Designing a minibinder for a Streptomyces TetR-family regulator

A phenylalanine on one of the target's helices, flanked by a tyrosine and a histidine, offers its aromatic ring to the binder. The target is a TetR-family transcriptional regulator from Streptomyces, and the binder is a 90-residue miniprotein. Every structure and outcome here is computed, and none is measured.

Target sequence: MDVMSSERNGQSTRLPAGTPFDDTAHLKQQRAIRTRGTILNAAAAAFATDGFPQVTIKDIADGAEMTKGAVYFHFPNKEALAVAVLEEFYRRMQEAVNGALEHGDPTSPTTVVDVMRRLARAFHEDVFIHAGARLQIERPYIKAELPVPYVGTLKVLTELLDQCRTAGNLPKSTKPEALARALGSAVFGAQHISWVLNDREDIVERVEEIIDAFVPLH

Starting binder: DDDDDSDLDYDLDDPDLDPDEVLERLTGRADKLLERAKAAGPGTKKAKRYRKRAFKIIRKVRKAFKKFGGPGEGMMEIDLKEMEKELRKV

Predicted complex (target, then binder):
Amino acid sequence: MDVMSSERNGQSTRLPAGTPFDDTAHLKQQRAIRTRGTILNAAAAAFATDGFPQVTIKDIADGAEMTKGAVYFHFPNKEALAVAVLEEFYRRMQEAVNGALEHGDPTSPTTVVDVMRRLARAFHEDVFIHAGARLQIERPYIKAELPVPYVGTLKVLTELLDQCRTAGNLPKSTKPEALARALGSAVFGAQHISWVLNDREDIVERVEEIIDAFVPLH
Amino acid sequence: DDDDDSDLDYDLDDPDLDPDEVLERLTGRADKLLERAKAAGPGTKKAKRYRKRAFKIIRKVRKAFKKFGGPGEGMMEIDLKEMEKELRKV
Repeated sequence: MDVMSSERNGQSTRLPAGTPFDDTAHLKQQRAIRTRGTILNAAAAAFATDGFPQVTIKDIADGAEMTKGAVYFHFPNKEALAVAVLEEFYRRMQEAVNGALEHGDPTSPTTVVDVMRRLARAFHEDVFIHAGARLQIERPYIKAELPVPYVGTLKVLTELLDQCRTAGNLPKSTKPEALARALGSAVFGAQHISWVLNDREDIVERVEEIIDAFVPLH
Repeated sequence: DDDDDSDLDYDLDDPDLDPDEVLERLTGRADKLLERAKAAGPGTKKAKRYRKRAFKIIRKVRKAFKKFGGPGEGMMEIDLKEMEKELRKV
């Protein structure tokens, strides 16, 4: 029962270019994607730990176990790495939001709460979220065009809160835009204080307190 | 040391080459040779041999980067010039 023998022949067989089993272009693409991801993970870890102004390309290369030259094949400079880390930060923020929306009733406050809980877990666990949060504060030091901060998450929260109000699940006096800003500001402040004082160990509990204070669940 | 650099004589026109692997191996060898040249002590025969090999590898890095491209070519050239400056002190 050795299925691997036939598959090894298909994968490891030395073939002339252009045969059905010569998948060199696909393998190069997969390797490049993994290499870029390795570099970005190292950049995120360095930015999260030491901050953008202190981090060098050598620090990132060392963290990725690569040479600076190999890093330069993928990224022109530290600023480009910060932009890419921020893009990944927003993608991961969007994934957390999408997870709540996939099965949630957008007219129920439980969907807003699920968004906030998913974001809290991301702030606890994800090095790209750690790096992204720090890079927002460090924007003045980053000489590059950066993604516009905060607006996507605030838009989603506003839309959800408005739908909850319209459905009668929040007081009709609710101001969705103002409440979304309050929630976003509170969560960002909570993650910062949690990081500085408690190494993010309490961020989930701090976000539960914010939910309890601002989002009524009957 | 016993290593020679013949394993790094790439045919850059080979469409099956993996640029990540080629550049990592070439730049890694250049870094290693610079480090060895410095450790051998300035002016020694051993340091001069490492230096000679290092300049050769740096030329290969330039050729590979020009062939493959990449957004960091400008910064790579700055780093290569700094390596050459350090090698000339050996």

That ring is target Phe73, and at the outset binder Pro19, Asp20, Leu23, Phe65 and Pro71 gather around it. Each candidate below mutates the baseline, the best binder so far, and is compared with it. Residues belong to the binder unless marked as the target's.

What does T27S/F55L do? Prediction: it outperforms the starting design in silico and becomes the baseline. In helix 1, Thr27 hydrogen-bonds to target Thr67 and touches target Gly69, while the smaller serine simply rests against Thr67. Position 55, in helix 2, has no lasting target contact either way. The contacts do not explain the gain.

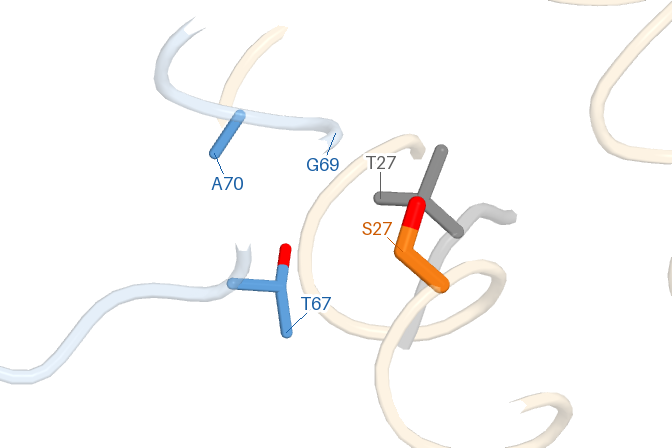
T27S beside target Thr67, Gly69 and Ala70, with the old side chain gray, the new one orange and target residues blue. Each close-up shows one of several predicted models, with close polar atoms joined by dashes; the discussion ignores those that don't recur across predictions.

How does S27N/D79Q fare? Prediction: the pair is computed to be strongly unfavorable. Asn27 adds contact with target Gly69. In helix 3, neutral Gln79 still touches target Lys68 but gives up aspartate's salt bridge to it and hydrogen bond to target Tyr72, a plausible source of the loss.

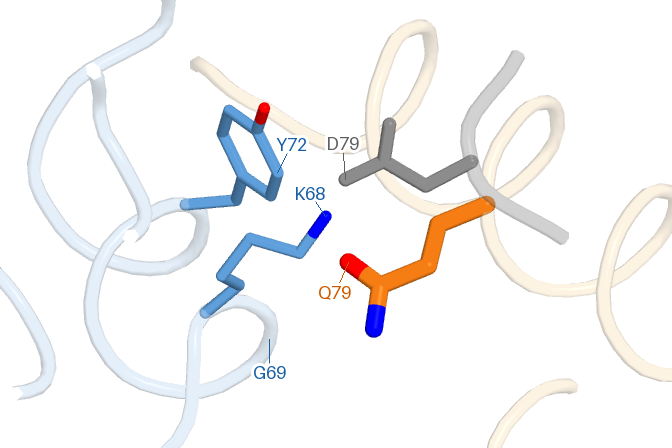
D79Q with target Lys68, Gly69 and Tyr72.

What about S27F/P71E? Prediction: it underperforms the baseline in silico. Phe27 extends to target Gly69 and Tyr72. In the loop before helix 3, Glu71 trades proline's packing against target Phe73 for a backbone hydrogen bond. Met75 gains contacts while Met76 leaves target Gly69, so the extra bulk or the looser loop may shift the fit.

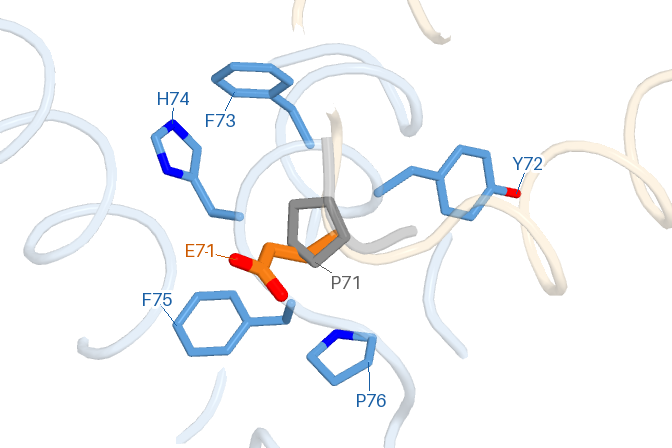
P71E alongside target Tyr72 through Pro76.

What follows from D16Y/D20F? Prediction: it is expected to impair binding. Tyr16, in a loop, settles against target Thr24, which aspartate only grazes. Phe20, in helix 1, spreads over target Thr35, Met66, Ala70 and His74 but cannot keep Asp20's hydrogen bond to His74. Broader packing may be a poor substitute for that bond.

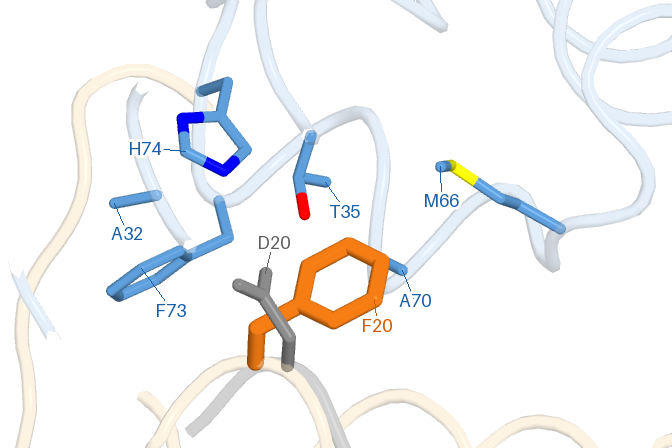
D20F among target Ala32, Thr35, Met66, Ala70, Phe73 and His74.

How does L23I/R59K compare? Prediction: it is expected to improve binding greatly, and both mutations join the baseline. In helix 1, Ile23 keeps leucine's contact with target Phe73 and adds target Gly69, which Phe65 now meets too. Glycine leaves the target backbone exposed, and isoleucine's earlier branch may cover it better. Position 59, in helix 2, makes no stable contact before or after, so L23I is the likelier cause, though it is not tested alone.

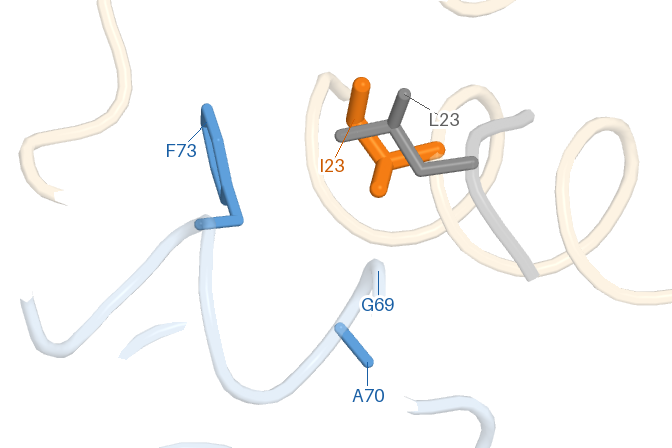
L23I next to target Gly69, Ala70 and Phe73.

What happens with P19V/D20Q? Prediction: it underperforms by a wide margin in silico. Val19 touches target Phe73 as proline does. Gln20 hydrogen-bonds to target Thr35 as well as His74, but both it and Phe68 lose touch with Phe73. Thinner coverage of that ring, or losing proline's rigidity at the start of helix 1, could be responsible.

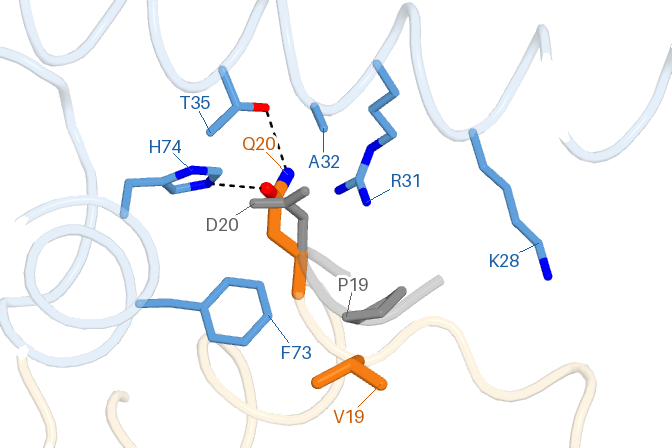
P19V/D20Q near target Lys28, Arg31, Ala32, Thr35, Phe73 and His74.

And I23L/S27E? Prediction: this pair is expected to be very harmful. Returning to leucine removes position 23's contact with target Gly69. Glu27 hydrogen-bonds to target Thr67 and the Gly69 backbone, while Glu24 loses its own bonds to Thr67. The new glutamate appears to compete with its neighbor.

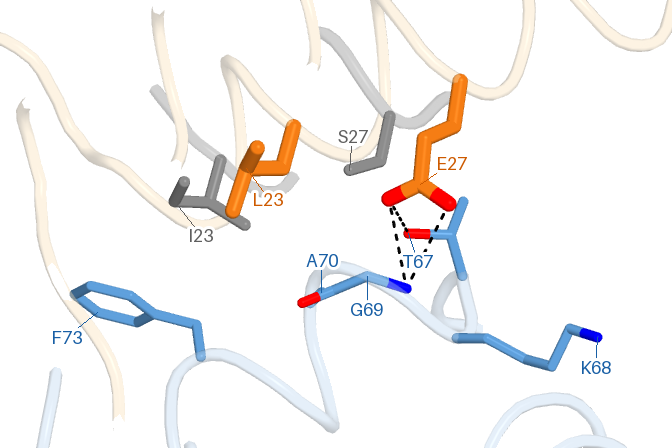
I23L/S27E facing target Thr67 through Ala70 and Phe73.

What does E24K/G72P do? Prediction: it is computed to be highly unfavorable. Glu24, in helix 1, hydrogen-bonds to the side chain and backbone of target Thr67, whereas lysine only skims the area. In the loop, Gly72's backbone hydrogen bond to target Tyr72 disappears with proline, which has no amide hydrogen to donate. Either loss could matter.

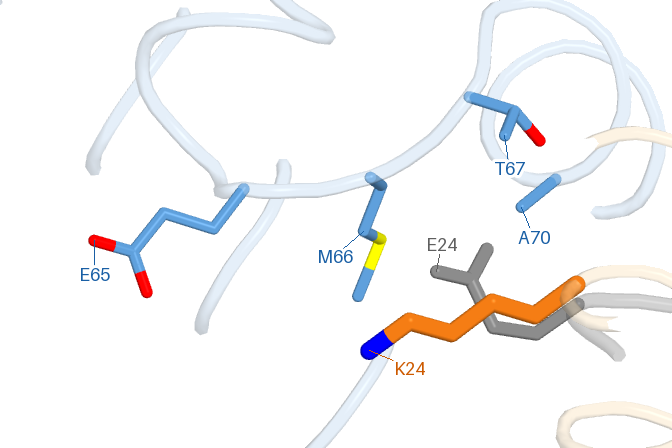
E24K by target Glu65, Met66, Thr67 and Ala70.

Where does I23Y/P71Q land? Prediction: it is expected to impair binding severely. Tyr23 keeps target Phe73, but it, Phe65 and Met76 all lose target Gly69. Gln71 gains backbone hydrogen bonds to target Tyr72 and Phe73 while letting go of target Pro76. Tyrosine may be too bulky for a close approach, although the missing proline could also contribute.

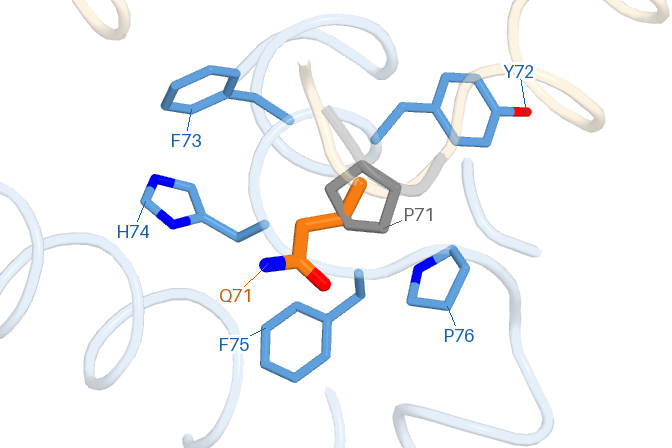
P71Q with target Tyr72 through Pro76.

How about G28T/M75W? Prediction: it greatly underperforms in silico. Position 28, in helix 1, only brushes target Thr67 in either form. Met75, in helix 3, leans on target Tyr72, and tryptophan reaches much further, including to target Ile57, Phe75 and Leu81. Meanwhile Phe65 and Met76 lose target Gly69, suggesting that the large ring gains ground at the edge at the center's expense.

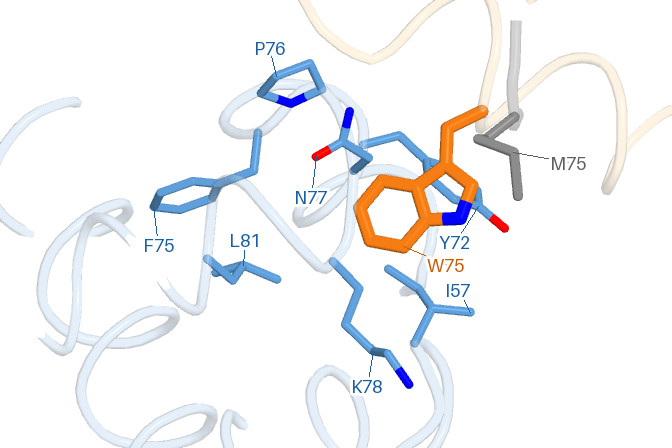
M75W amid target Ile57, Tyr72, Phe75 through Lys78 and Leu81.

What comes of I23V/M75Q? Prediction: it is expected to be harmless, about level with the baseline, which stays in place. Valine branches like isoleucine and retains target Gly69 and Phe73. Glutamine, flexible and similar in length to methionine, still lies against target Tyr72. Similar shapes seem to preserve the fit.

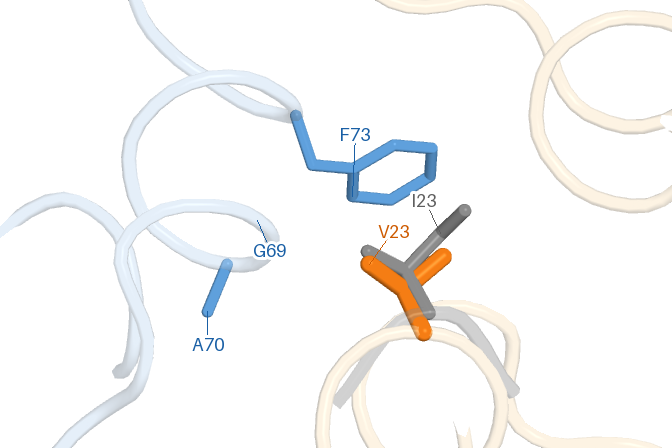
I23V beside target Gly69, Ala70 and Phe73.

How does D18V/G70N fare? Prediction: these loop mutations are computed to be very unfavorable. Val18 touches target Arg31 without aspartate's salt bridge, though Asp20 forms one instead. Asn70 presses against target Phe73, which glycine hardly reaches. The cost may lie in the rearrangement around Asp20 or in losing glycine's backbone freedom.

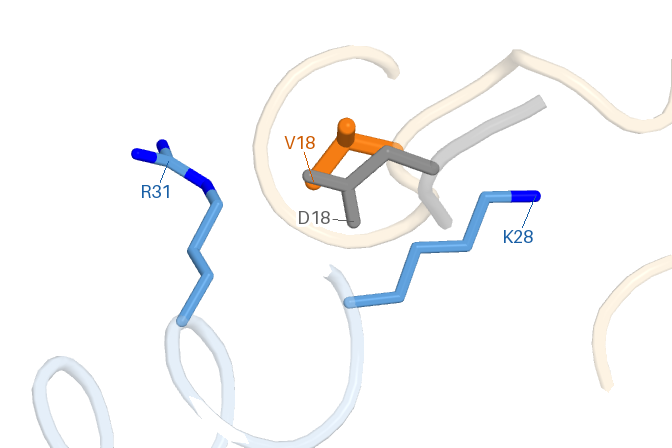
D18V near target Lys28 and Arg31.

What is the effect of F65W/M75I? Prediction: it is expected to impair binding sharply. In helix 2, Trp65 keeps phenylalanine's contacts with target Tyr72 and Phe73 but loses target Gly69, while Ile75 stays on Tyr72. The larger ring may fit poorly, though isoleucine's branching could also strain helix 3.

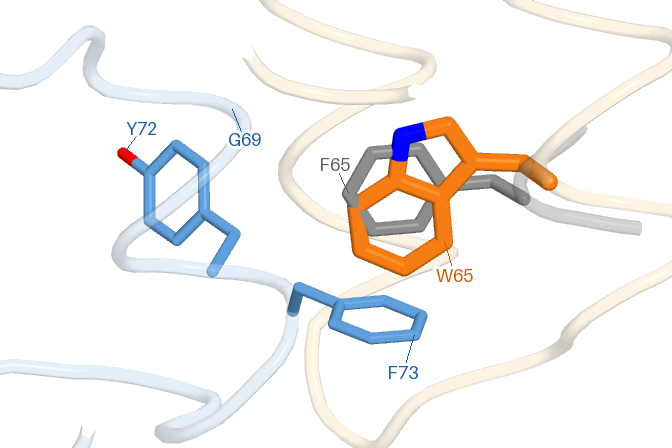
F65W with target Gly69, Tyr72 and Phe73.

And F68N/M75E? Prediction: this candidate underperforms in silico. Asn68, in helix 2, still meets target Phe73, and Glu75 still meets target Tyr72. The unchanged partners leave the result unexplained, although polar groups may suit these aromatic surfaces less well at position 68, or when charged at 75.

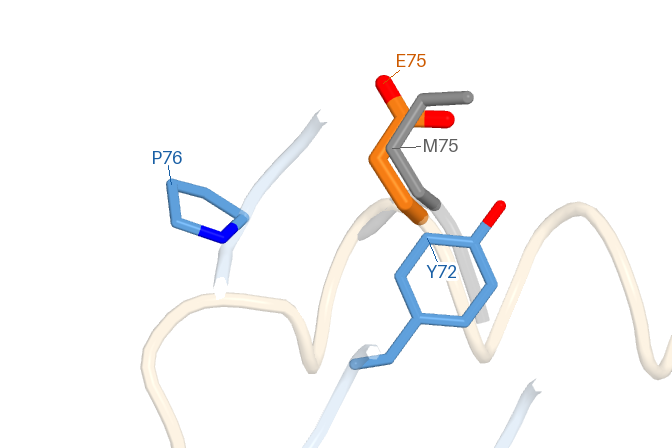
M75E next to target Tyr72 and Pro76.

What happens with D18G/G28N? Prediction: it is computed to be roughly neutral, and is not carried forward. Gly18 forfeits the salt bridge to target Arg31, and Leu17 loses its backbone bond to target Lys28, but Asp16's backbone now bonds to Arg31, perhaps compensating. Asn28, like glycine, scarcely reaches target Thr67. Asp18's salt bridge thus looks dispensable, and its loss alone is unlikely to explain D18V/G70N.

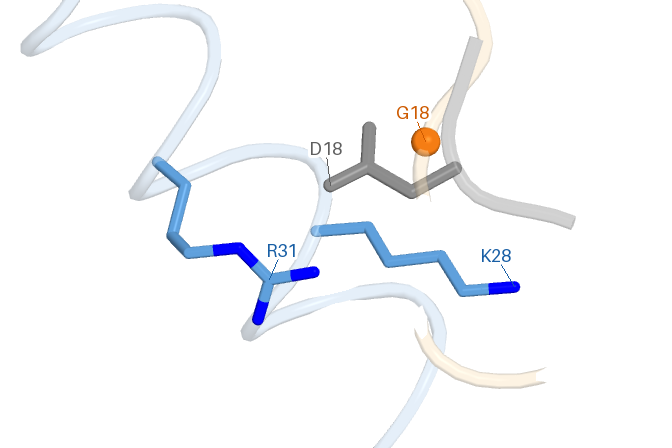
D18G by target Lys28 and Arg31.

How does M75V/M76V compare? Prediction: it is expected to be harmful. Both helix 3 valines keep the methionines' contact with target Tyr72, but Val76 falls short of target Gly69, and Phe65 loses Tyr72. Shorter reach and valine's lower helix propensity are both plausible reasons.

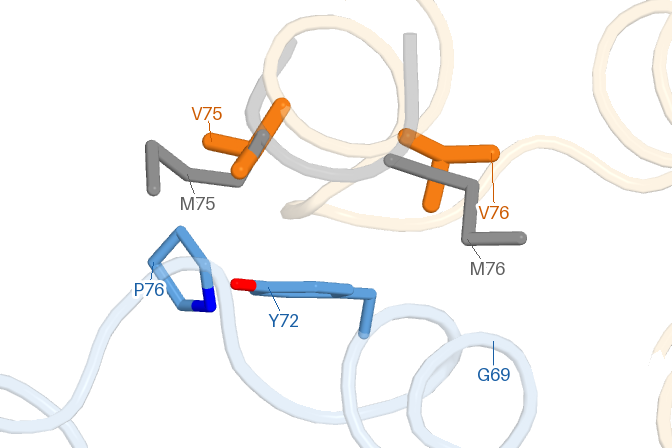
M75V/M76V facing target Gly69, Tyr72 and Pro76.

The best design overall carries L23I/T27S/F55L/R59K. It far outperforms the start in silico, and its interface is predicted with confidence.

Final binder: DDDDDSDLDYDLDDPDLDPDEVIERLSGRADKLLERAKAAGPGTKKAKRYRKRALKIIKKVRKAFKKFGGPGEGMMEIDLKEMEKELRKV

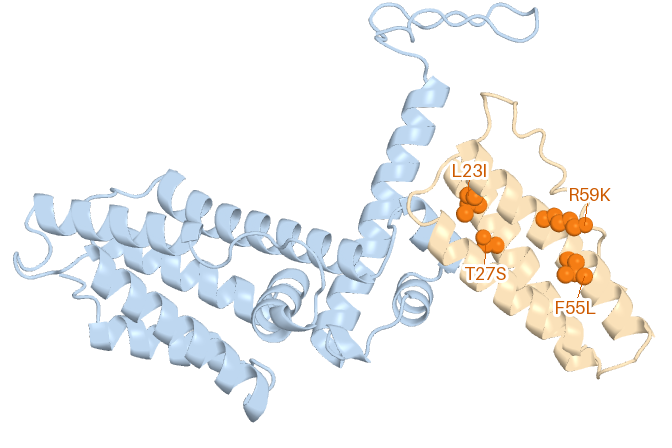
The final complex, with the target pale blue, the binder pale orange and side chains that differ from the start as orange spheres.

What does this target want from a binder? The predictions favor close nonpolar packing around target Gly69, Tyr72 and Phe73: isoleucine or valine at 23, phenylalanine at 65 and 68, methionine at 76, and a flexible, uncharged methionine or glutamine at 75. They also favor a small serine at 27 and an intact Gly70, Pro71 and Gly72 loop. Around that core, the preferred designs pair Asp20 with target His74, Glu24 with target Thr67 and Asp79 with target Lys68.

Because the mutations come in pairs, each single-position preference is an inference. Still, the predictions favor keeping those acidic side chains, avoiding larger residues at 23, 27, 65 and 75, and passing up new contacts that come at the price of the packing around target Gly69.